User: The target is a type II toxin-antitoxin system RelE/ParE family toxin from a Flavobacteriales bacterium.

Target sequence: MKLLISEYAAGRLDDIWDYYATEAGEHVAERVTDQILGDVEWLLHHPRGGQYEPLLDHLGLGHRRKVSGNYKIIYRIIDDLIFISDIFDSRQDPEKMVW

Starting minibinder sequence: QRSFWFIMPFRPSGPEPALEALRNADNPELAKEIVAEIVREELGEEVRSVRLLPPPGRRRRRFEVETARRRLRITLFPRANSPWVLVSVEDLDQ

The two are predicted to dock like this:
């Protein structure tokens, strides 16, 4: 399996770091973003390990989620490719999720 | 329009100072050694040059690599509690 992260999702990770660095300190930002990156790496070995994302079922494209703390790694499997479209804050309006 | 990225875990073989420099973003020039190692070992391509690009964020570091075959944009995603680094590769000639 190969793994692809969209530029949008990578930018979300930058935003998450900046948020926690400001609100709680750089050590916390590092811990939160490192956990997300570890879960991204986990998906490479467990591509079907995330549950289907019910909020995206209407698209019919097979979107899944891997929960990582307060965030969801939004992804789908396209042939032999794991495509990550978003790293979404579960506490925010689901309409802001990118797919 | 989506960018094509290719993510792989990579365990650098370089000395701990290069890994620490990458994690702390203190000396991105040392990270060029890690990038060259990735291209040689994981992609099997001969490195002609590595140029540091403006970083896309505080923790990510981005490089343009010229190989014998093509130009690549490589982004490093360091892990805080692991000797592994996540690597994103984009073929700039595609």

Expert: All structures and binding effects here are computed estimates, which only experiments could confirm.

User: The first trial is Arg2Pro, at a binder loop residue with no steady hold on the target. What happens?

Expert: Predicted binding is essentially unchanged. Proline makes no lasting contact either, so the interface probably has little to gain or lose. The starting design remains the template, the best design so far.

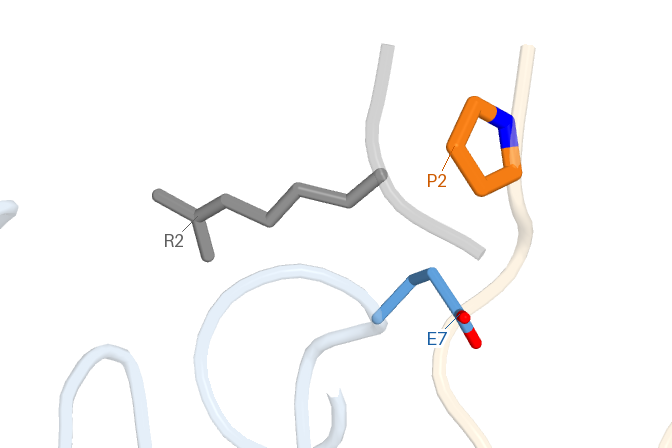
Arg2Pro near target Glu7, with the old binder laid onto the new pose; in close-ups the old side chain is gray, the new one orange and target residues blue. Each close-up shows one of several predicted models, with close polar atoms joined by dashes; the text goes by what most predictions agree on, which may be fewer bonds.

User: What about Phe6Leu? Phe6, in the binder's first strand, rests against target Lys2.

Expert: The calculation has no clear preference, so the template stays. Leucine touches target Lys2 and Leu4, while binder Ser3 and Trp5 gain backbone hydrogen bonds to target Glu7 and Ile5. An aromatic ring seems unnecessary here.

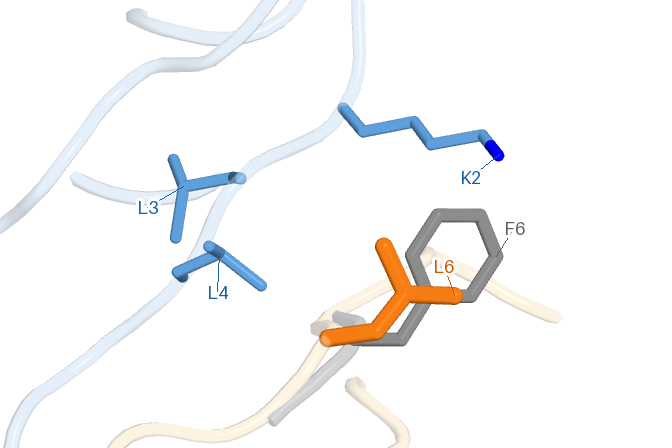
Phe6Leu with target Lys2, Leu3 and Leu4.

User: Arg60, in a binder loop, lies against target Ala10 and forms a salt bridge with Asp14. How does Arg60Ala fare?

Expert: It is predicted to impair binding and is set aside. The variant cannot be placed reliably on the target, so its contacts are uncertain. Alanine presumably lacks both the reach and the charge to engage this acidic helix.

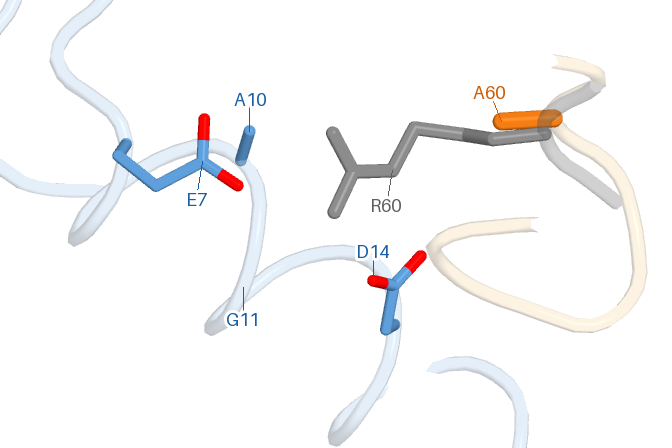
Arg60Ala laid onto the earlier design's pose, with target Glu7, Ala10, Gly11 and Asp14.

User: Next is Met8Glu+Asn27Asp, in the first strand and a loop. Neither original residue consistently touches the target.

Expert: The pair is neutral in the calculation and is not kept. Neither new acid engages the target, which likely explains the result, although binder Trp5 picks up contacts with target Ile5 and Ala10.

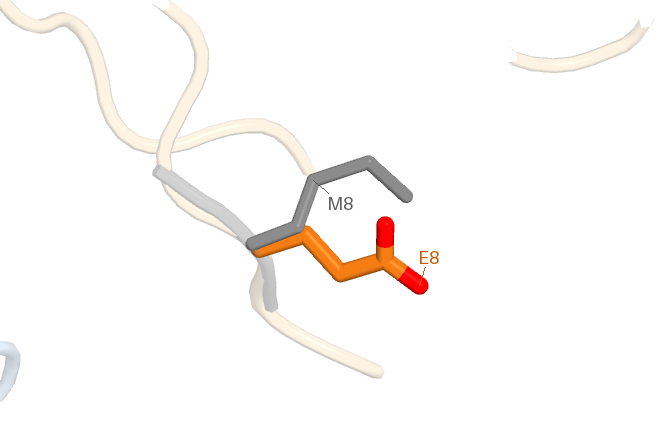
Met8Glu, with no target residue close enough to draw.

User: And Phe6Glu, replacing the ring that leans on target Lys2?

Expert: This edit is favored by the calculation and enters the template. Glu6 touches target Lys2 and Leu4. Binder Ser3 gains a backbone hydrogen bond to target Glu7, and Phe4 settles against target Ile5 and Ser6. Leucine produced that same hydrogen bond without a predicted benefit, so the difference may be a negative charge near Lys2, though no salt bridge appears.

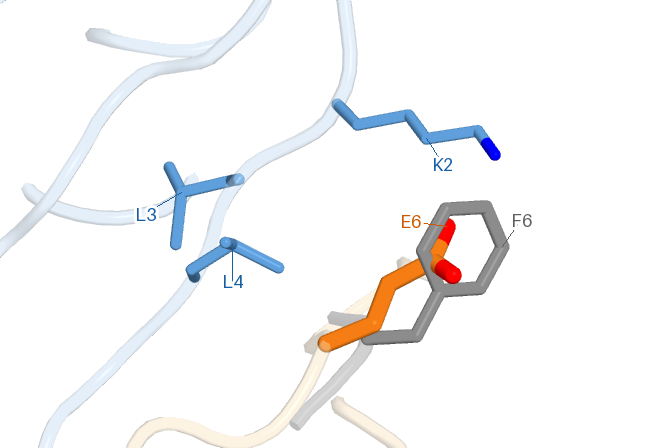
Phe6Glu with target Lys2, Leu3 and Leu4.

User: Binder Phe4, on the same strand, now covers target Leu4, Ile5, Ser6, Phe83 and Ser85. What does Phe4Gly do?

Expert: The calculation disfavors it, and Phe4 stays. Glycine keeps no steady contact, and the backbone bond between binder Ser3 and target Glu7 disappears. The ring probably holds this end of the strand against the target's sheet, and glycine's flexibility may loosen it further.

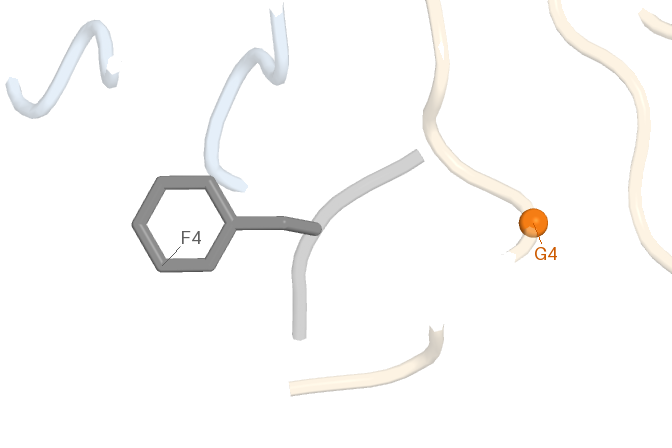
Phe4Gly, with the old binder laid onto the new pose and no target residue close enough to draw.

User: Gly57, in a binder loop, only grazes target Asp14. What about Gly57Asn?

Expert: It is predicted to impair binding, so the template is unchanged. Asparagine hydrogen-bonds to target Asp14 and touches Trp17, but binder Arg60 and Phe77 lose target Ala10, and Glu6 loses target Lys2. Glycine may allow a loop shape that seats the other residues better, which a new hydrogen bond does not make up for.

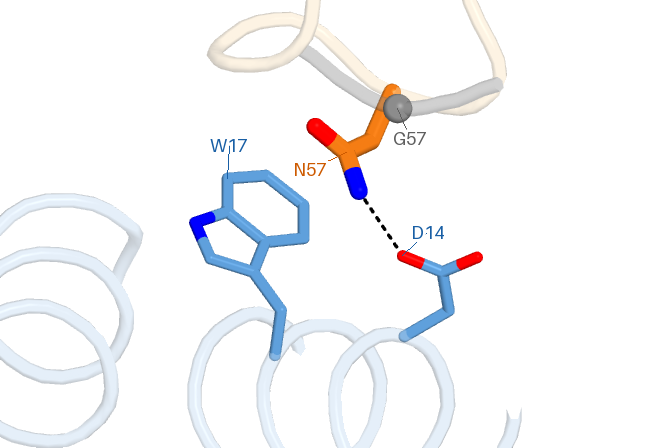
Gly57Asn with target Asp14 and Trp17.

User: How about Phe4Trp+Arg60Tyr? Phe4 spans the target's sheet around Leu4 and Phe83, while Arg60 meets target Ala10 and Asp14.

Expert: Predicted binding stays about level, and the pair is not adopted. Trp4 keeps the ring's contacts apart from target Ser85. Tyr60 has no salt bridge and just brushes target Leu13, Asp14, Trp17 and Thr33. Either both large side chains are tolerated or one edit offsets the other; this trial cannot tell which.

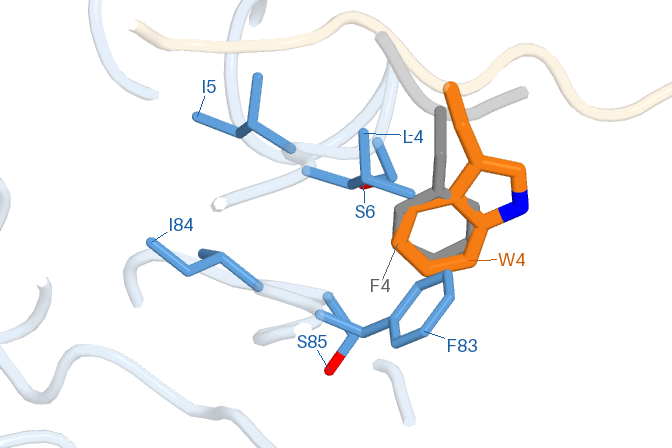
Phe4Trp with target Leu4, Ile5, Ser6, Phe83 and Ser85.

User: Arg79, in another binder loop, forms salt bridges with target Asp34 and Glu41 and lies along Leu37. What happens with Arg79Glu?

Expert: It is strongly disfavored by the calculation and is dropped. No dependable bound arrangement emerges. The likely cause is that the edit removes the salt bridges and puts a negative charge between acidic target residues.

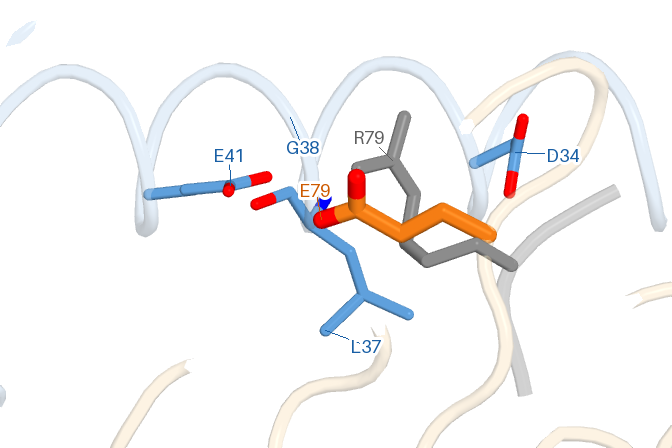
Arg79Glu with target Asp34, Leu37, Gly38 and Glu41.

User: Phe77, on the binder's fourth strand, sits against target Ala10 and Leu37. And Phe77Leu?

Expert: The edit is predicted to impair binding, so Phe77 remains. Leucine keeps target Leu37 but misses Ala10. Binder Phe4, Arg60 and Leu86 also lose contact with target Ile5, Ala10 and Glu41, respectively. Leucine is hydrophobic too, but seems too small to span the space between the target's helices.

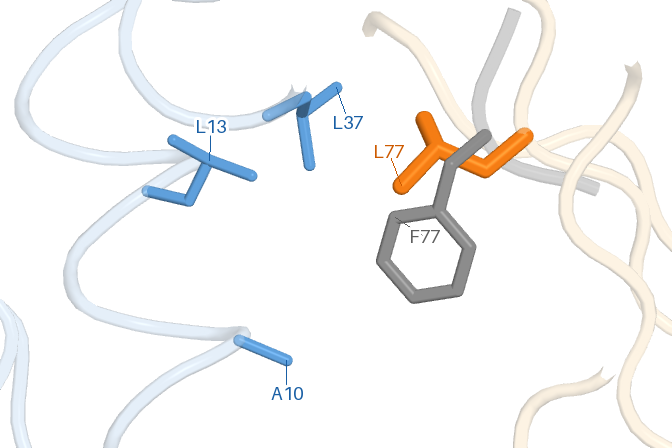
Phe77Leu with target Ala10, Leu13 and Leu37.

User: Next comes Glu6Gln+Gly57Asn. Glu6 touches target Lys2 and Leu4, and Gly57 skims target Asp14.

Expert: The calculation disfavors the pair, and the template stands. Gln6 retains only target Leu4, Asn57 hydrogen-bonds to target Asp14, and binder Phe77 again loses target Ala10. A new salt bridge from binder Arg58 to target Glu26 does not rescue it. Gly57Asn was disfavored alone, so the cost of removing the charge at position 6 remains unclear.

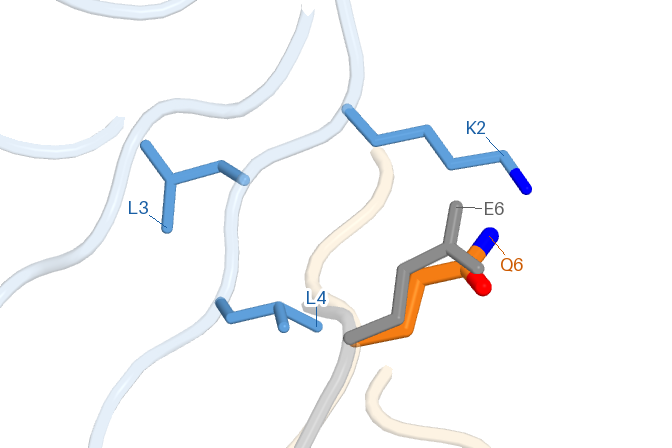
Glu6Gln with target Lys2, Leu3 and Leu4.

User: What about Arg79Asp, at the arginine that bridges target Asp34 and Glu41 across Leu37?

Expert: It is predicted to impair binding severely and is not kept. As with glutamate, the complex cannot be modelled with confidence. Acids of either length fare badly, which points to charge repulsion and lost salt bridges, though neither shows how a neutral residue would do.

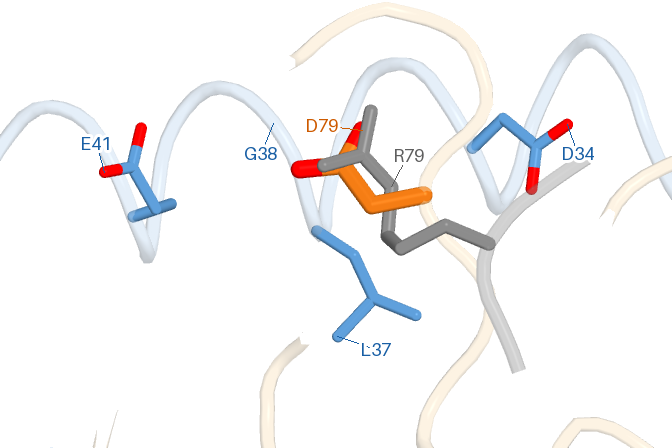
Arg79Asp with target Asp34, Leu37, Gly38 and Glu41.

User: And Arg60Gln, where the arginine touches target Ala10 and pairs with Asp14?

Expert: This is disfavored by the calculation, so Arg60 stays. Glutamine finds no stable contact, and new hydrogen bonds from the binder's Arg58 backbone to target Asp14 and from Asn81 to target Asp34 do not compensate. With the alanine result, this suggests that arginine's reach and charge help. The neutral trial containing tyrosine cautions against calling the salt bridge indispensable.

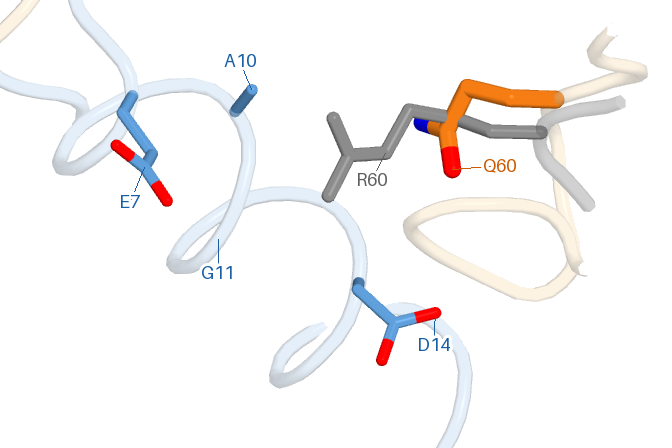
Arg60Gln with target Glu7, Ala10, Gly11 and Asp14.

User: Binder Trp5 makes a backbone hydrogen bond with target Ile5 and leans on Glu7. What does Trp5Gln do?

Expert: It is predicted to improve binding greatly, and the variant becomes the template. Gln5 keeps the backbone bond and adds a hydrogen bond to target Glu7, while binder Glu6 loses its steady contact with target Lys2. An amide that donates a hydrogen bond plausibly suits the carboxylate better than a bulky ring pressed against it.

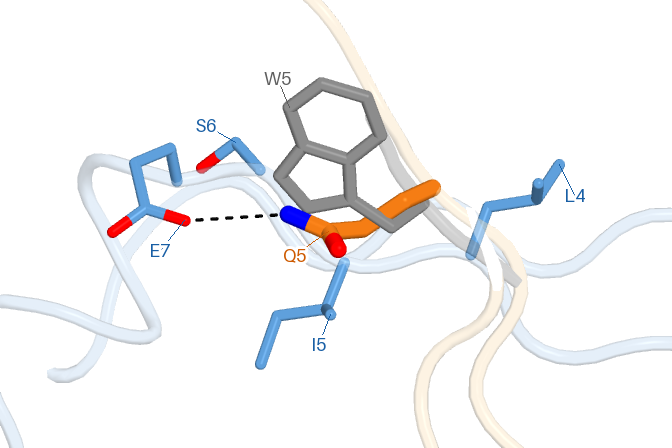
Trp5Gln with target Leu4, Ile5, Ser6 and Glu7.

User: Arg59, in the binder's basic loop, lies on target Trp17 and forms a salt bridge with Glu30. How does Arg59Lys compare?

Expert: The calculation finds little difference, and the template keeps arginine. Lysine preserves both interactions, so a long, positively charged side chain of either kind appears to serve.

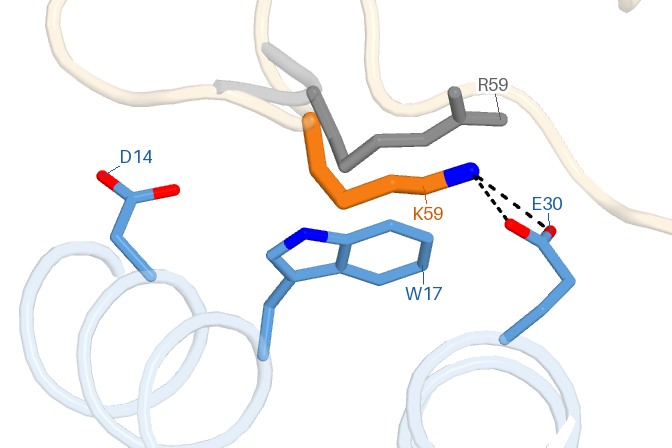
Arg59Lys with target Asp14, Trp17 and Glu30.

User: What about Arg58Lys+Ala80Ser? Arg58 touches target Trp17 and pairs with Asp18. Ala80, a loop residue, touches target Glu30 and Asp34, with a backbone hydrogen bond to the latter.

Expert: Together they are favored by the calculation, and both join the template. Lys58 stays on Trp17 but gives up the Asp18 salt bridge. Ser80 keeps the backbone bond and adds a hydrogen bond to Glu30. Target Asp34 also switches its salt bridge from binder Arg79 to Arg59. The serine hydroxyl is a plausible contributor, but neither edit is tested alone, so neither can take the credit.

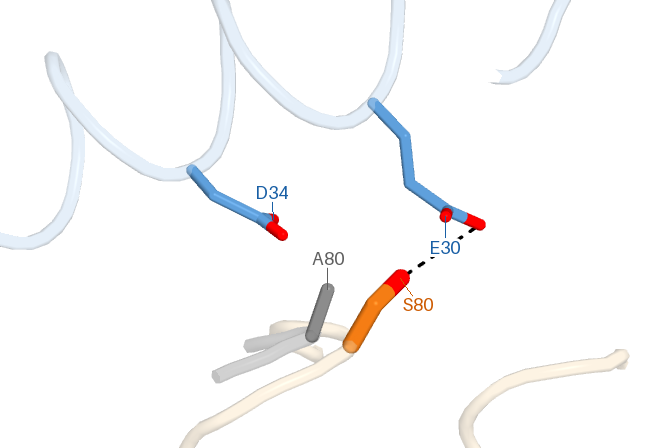
Ala80Ser with target Glu30 and Asp34.

User: And Gln1Met? The binder's first residue has no lasting target contact.

Expert: Predicted binding is about the same, so the edit is left out. Methionine also fails to engage, probably because the tip of the chain lies outside the interface.

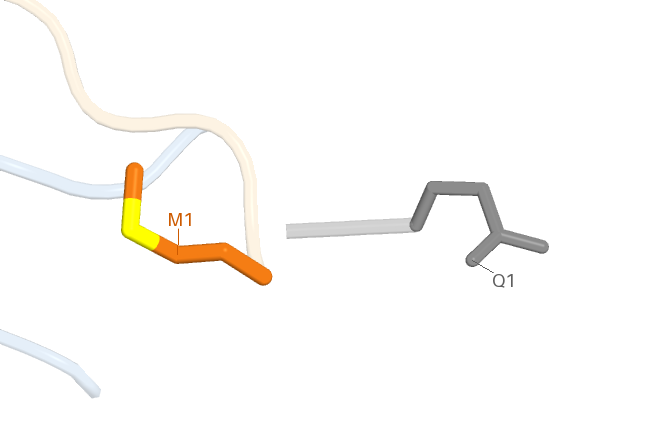
Gln1Met, with the old binder laid onto the new pose and no target residue close enough to draw.

User: How does Glu6Tyr+Ile7Phe fare? Glu6 now only brushes target Lys2, Leu3 and Leu4. Ile7 forms a backbone hydrogen bond with target Leu3 and nestles against Leu3, Leu4 and Ile5.

Expert: The pair is heavily disfavored by the calculation and is discarded. Tyr6 touches target Lys2. Phe7 keeps the backbone bond and reaches target Val40 but loses Leu4, while binder Phe4 comes away from target Leu4, Ile5 and Ser6. The added bulk may push the strand out of position, though the two edits' effects cannot be separated.

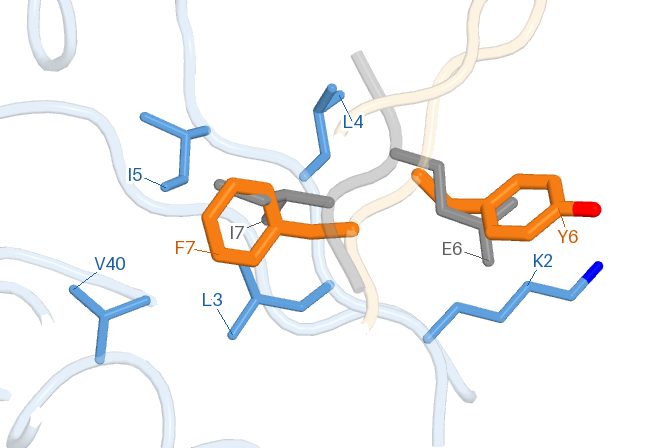
Glu6Tyr+Ile7Phe with target Lys2, Leu3, Leu4, Ile5 and Val40.

User: Which design is best overall?

Expert: The one carrying Trp5Gln+Phe6Glu+Arg58Lys+Ala80Ser. Its interface is confidently modelled, and it is predicted to bind far better than the starting design.

Final sequence: QRSFQEIMPFRPSGPEPALEALRNADNPELAKEIVAEIVREELGEEVRSVRLLPPPGKRRRRFEVETARRRLRITLFPRSNSPWVLVSVEDLDQ

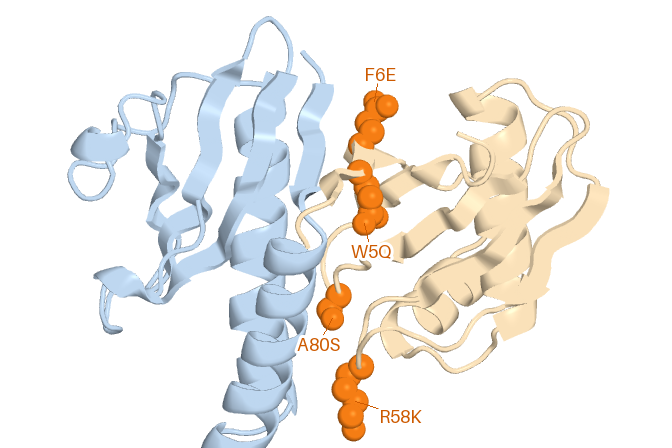
The whole final complex, with the target pale blue, the binder pale orange and side chains that differ from the start as orange spheres.

User: What does this target want from a binder?

Expert: The predictions favor a binder strand that pairs with the target's first strand through backbone hydrogen bonds at binder positions 3, 5 and 7. Along it, they favor a large aromatic at 4, glutamine at 5 to hydrogen-bond with target Glu7, and glutamate at 6, near target Lys2. Ile7 supplies hydrophobic contact, as do Pro9 and Leu86, though those last two are untested. At 77, phenylalanine is preferred for spanning target Ala10 and Leu37.

Facing the acidic helices, the predictions favor positive charge: Arg79 for target Glu41, Arg60 for target Asp14 and Glu7, and arginine or lysine at 59, beside target Trp17. Lys58 and Ser80 are favored as a pair, and the untested Arg62 also meets target Glu7.

The predictions argue most strongly against an acid at 79 and against aromatic rings at 6 and 7 together. They also disfavor glycine at 4, tryptophan at 5, asparagine at 57, alanine or glutamine at 60, and leucine at 77.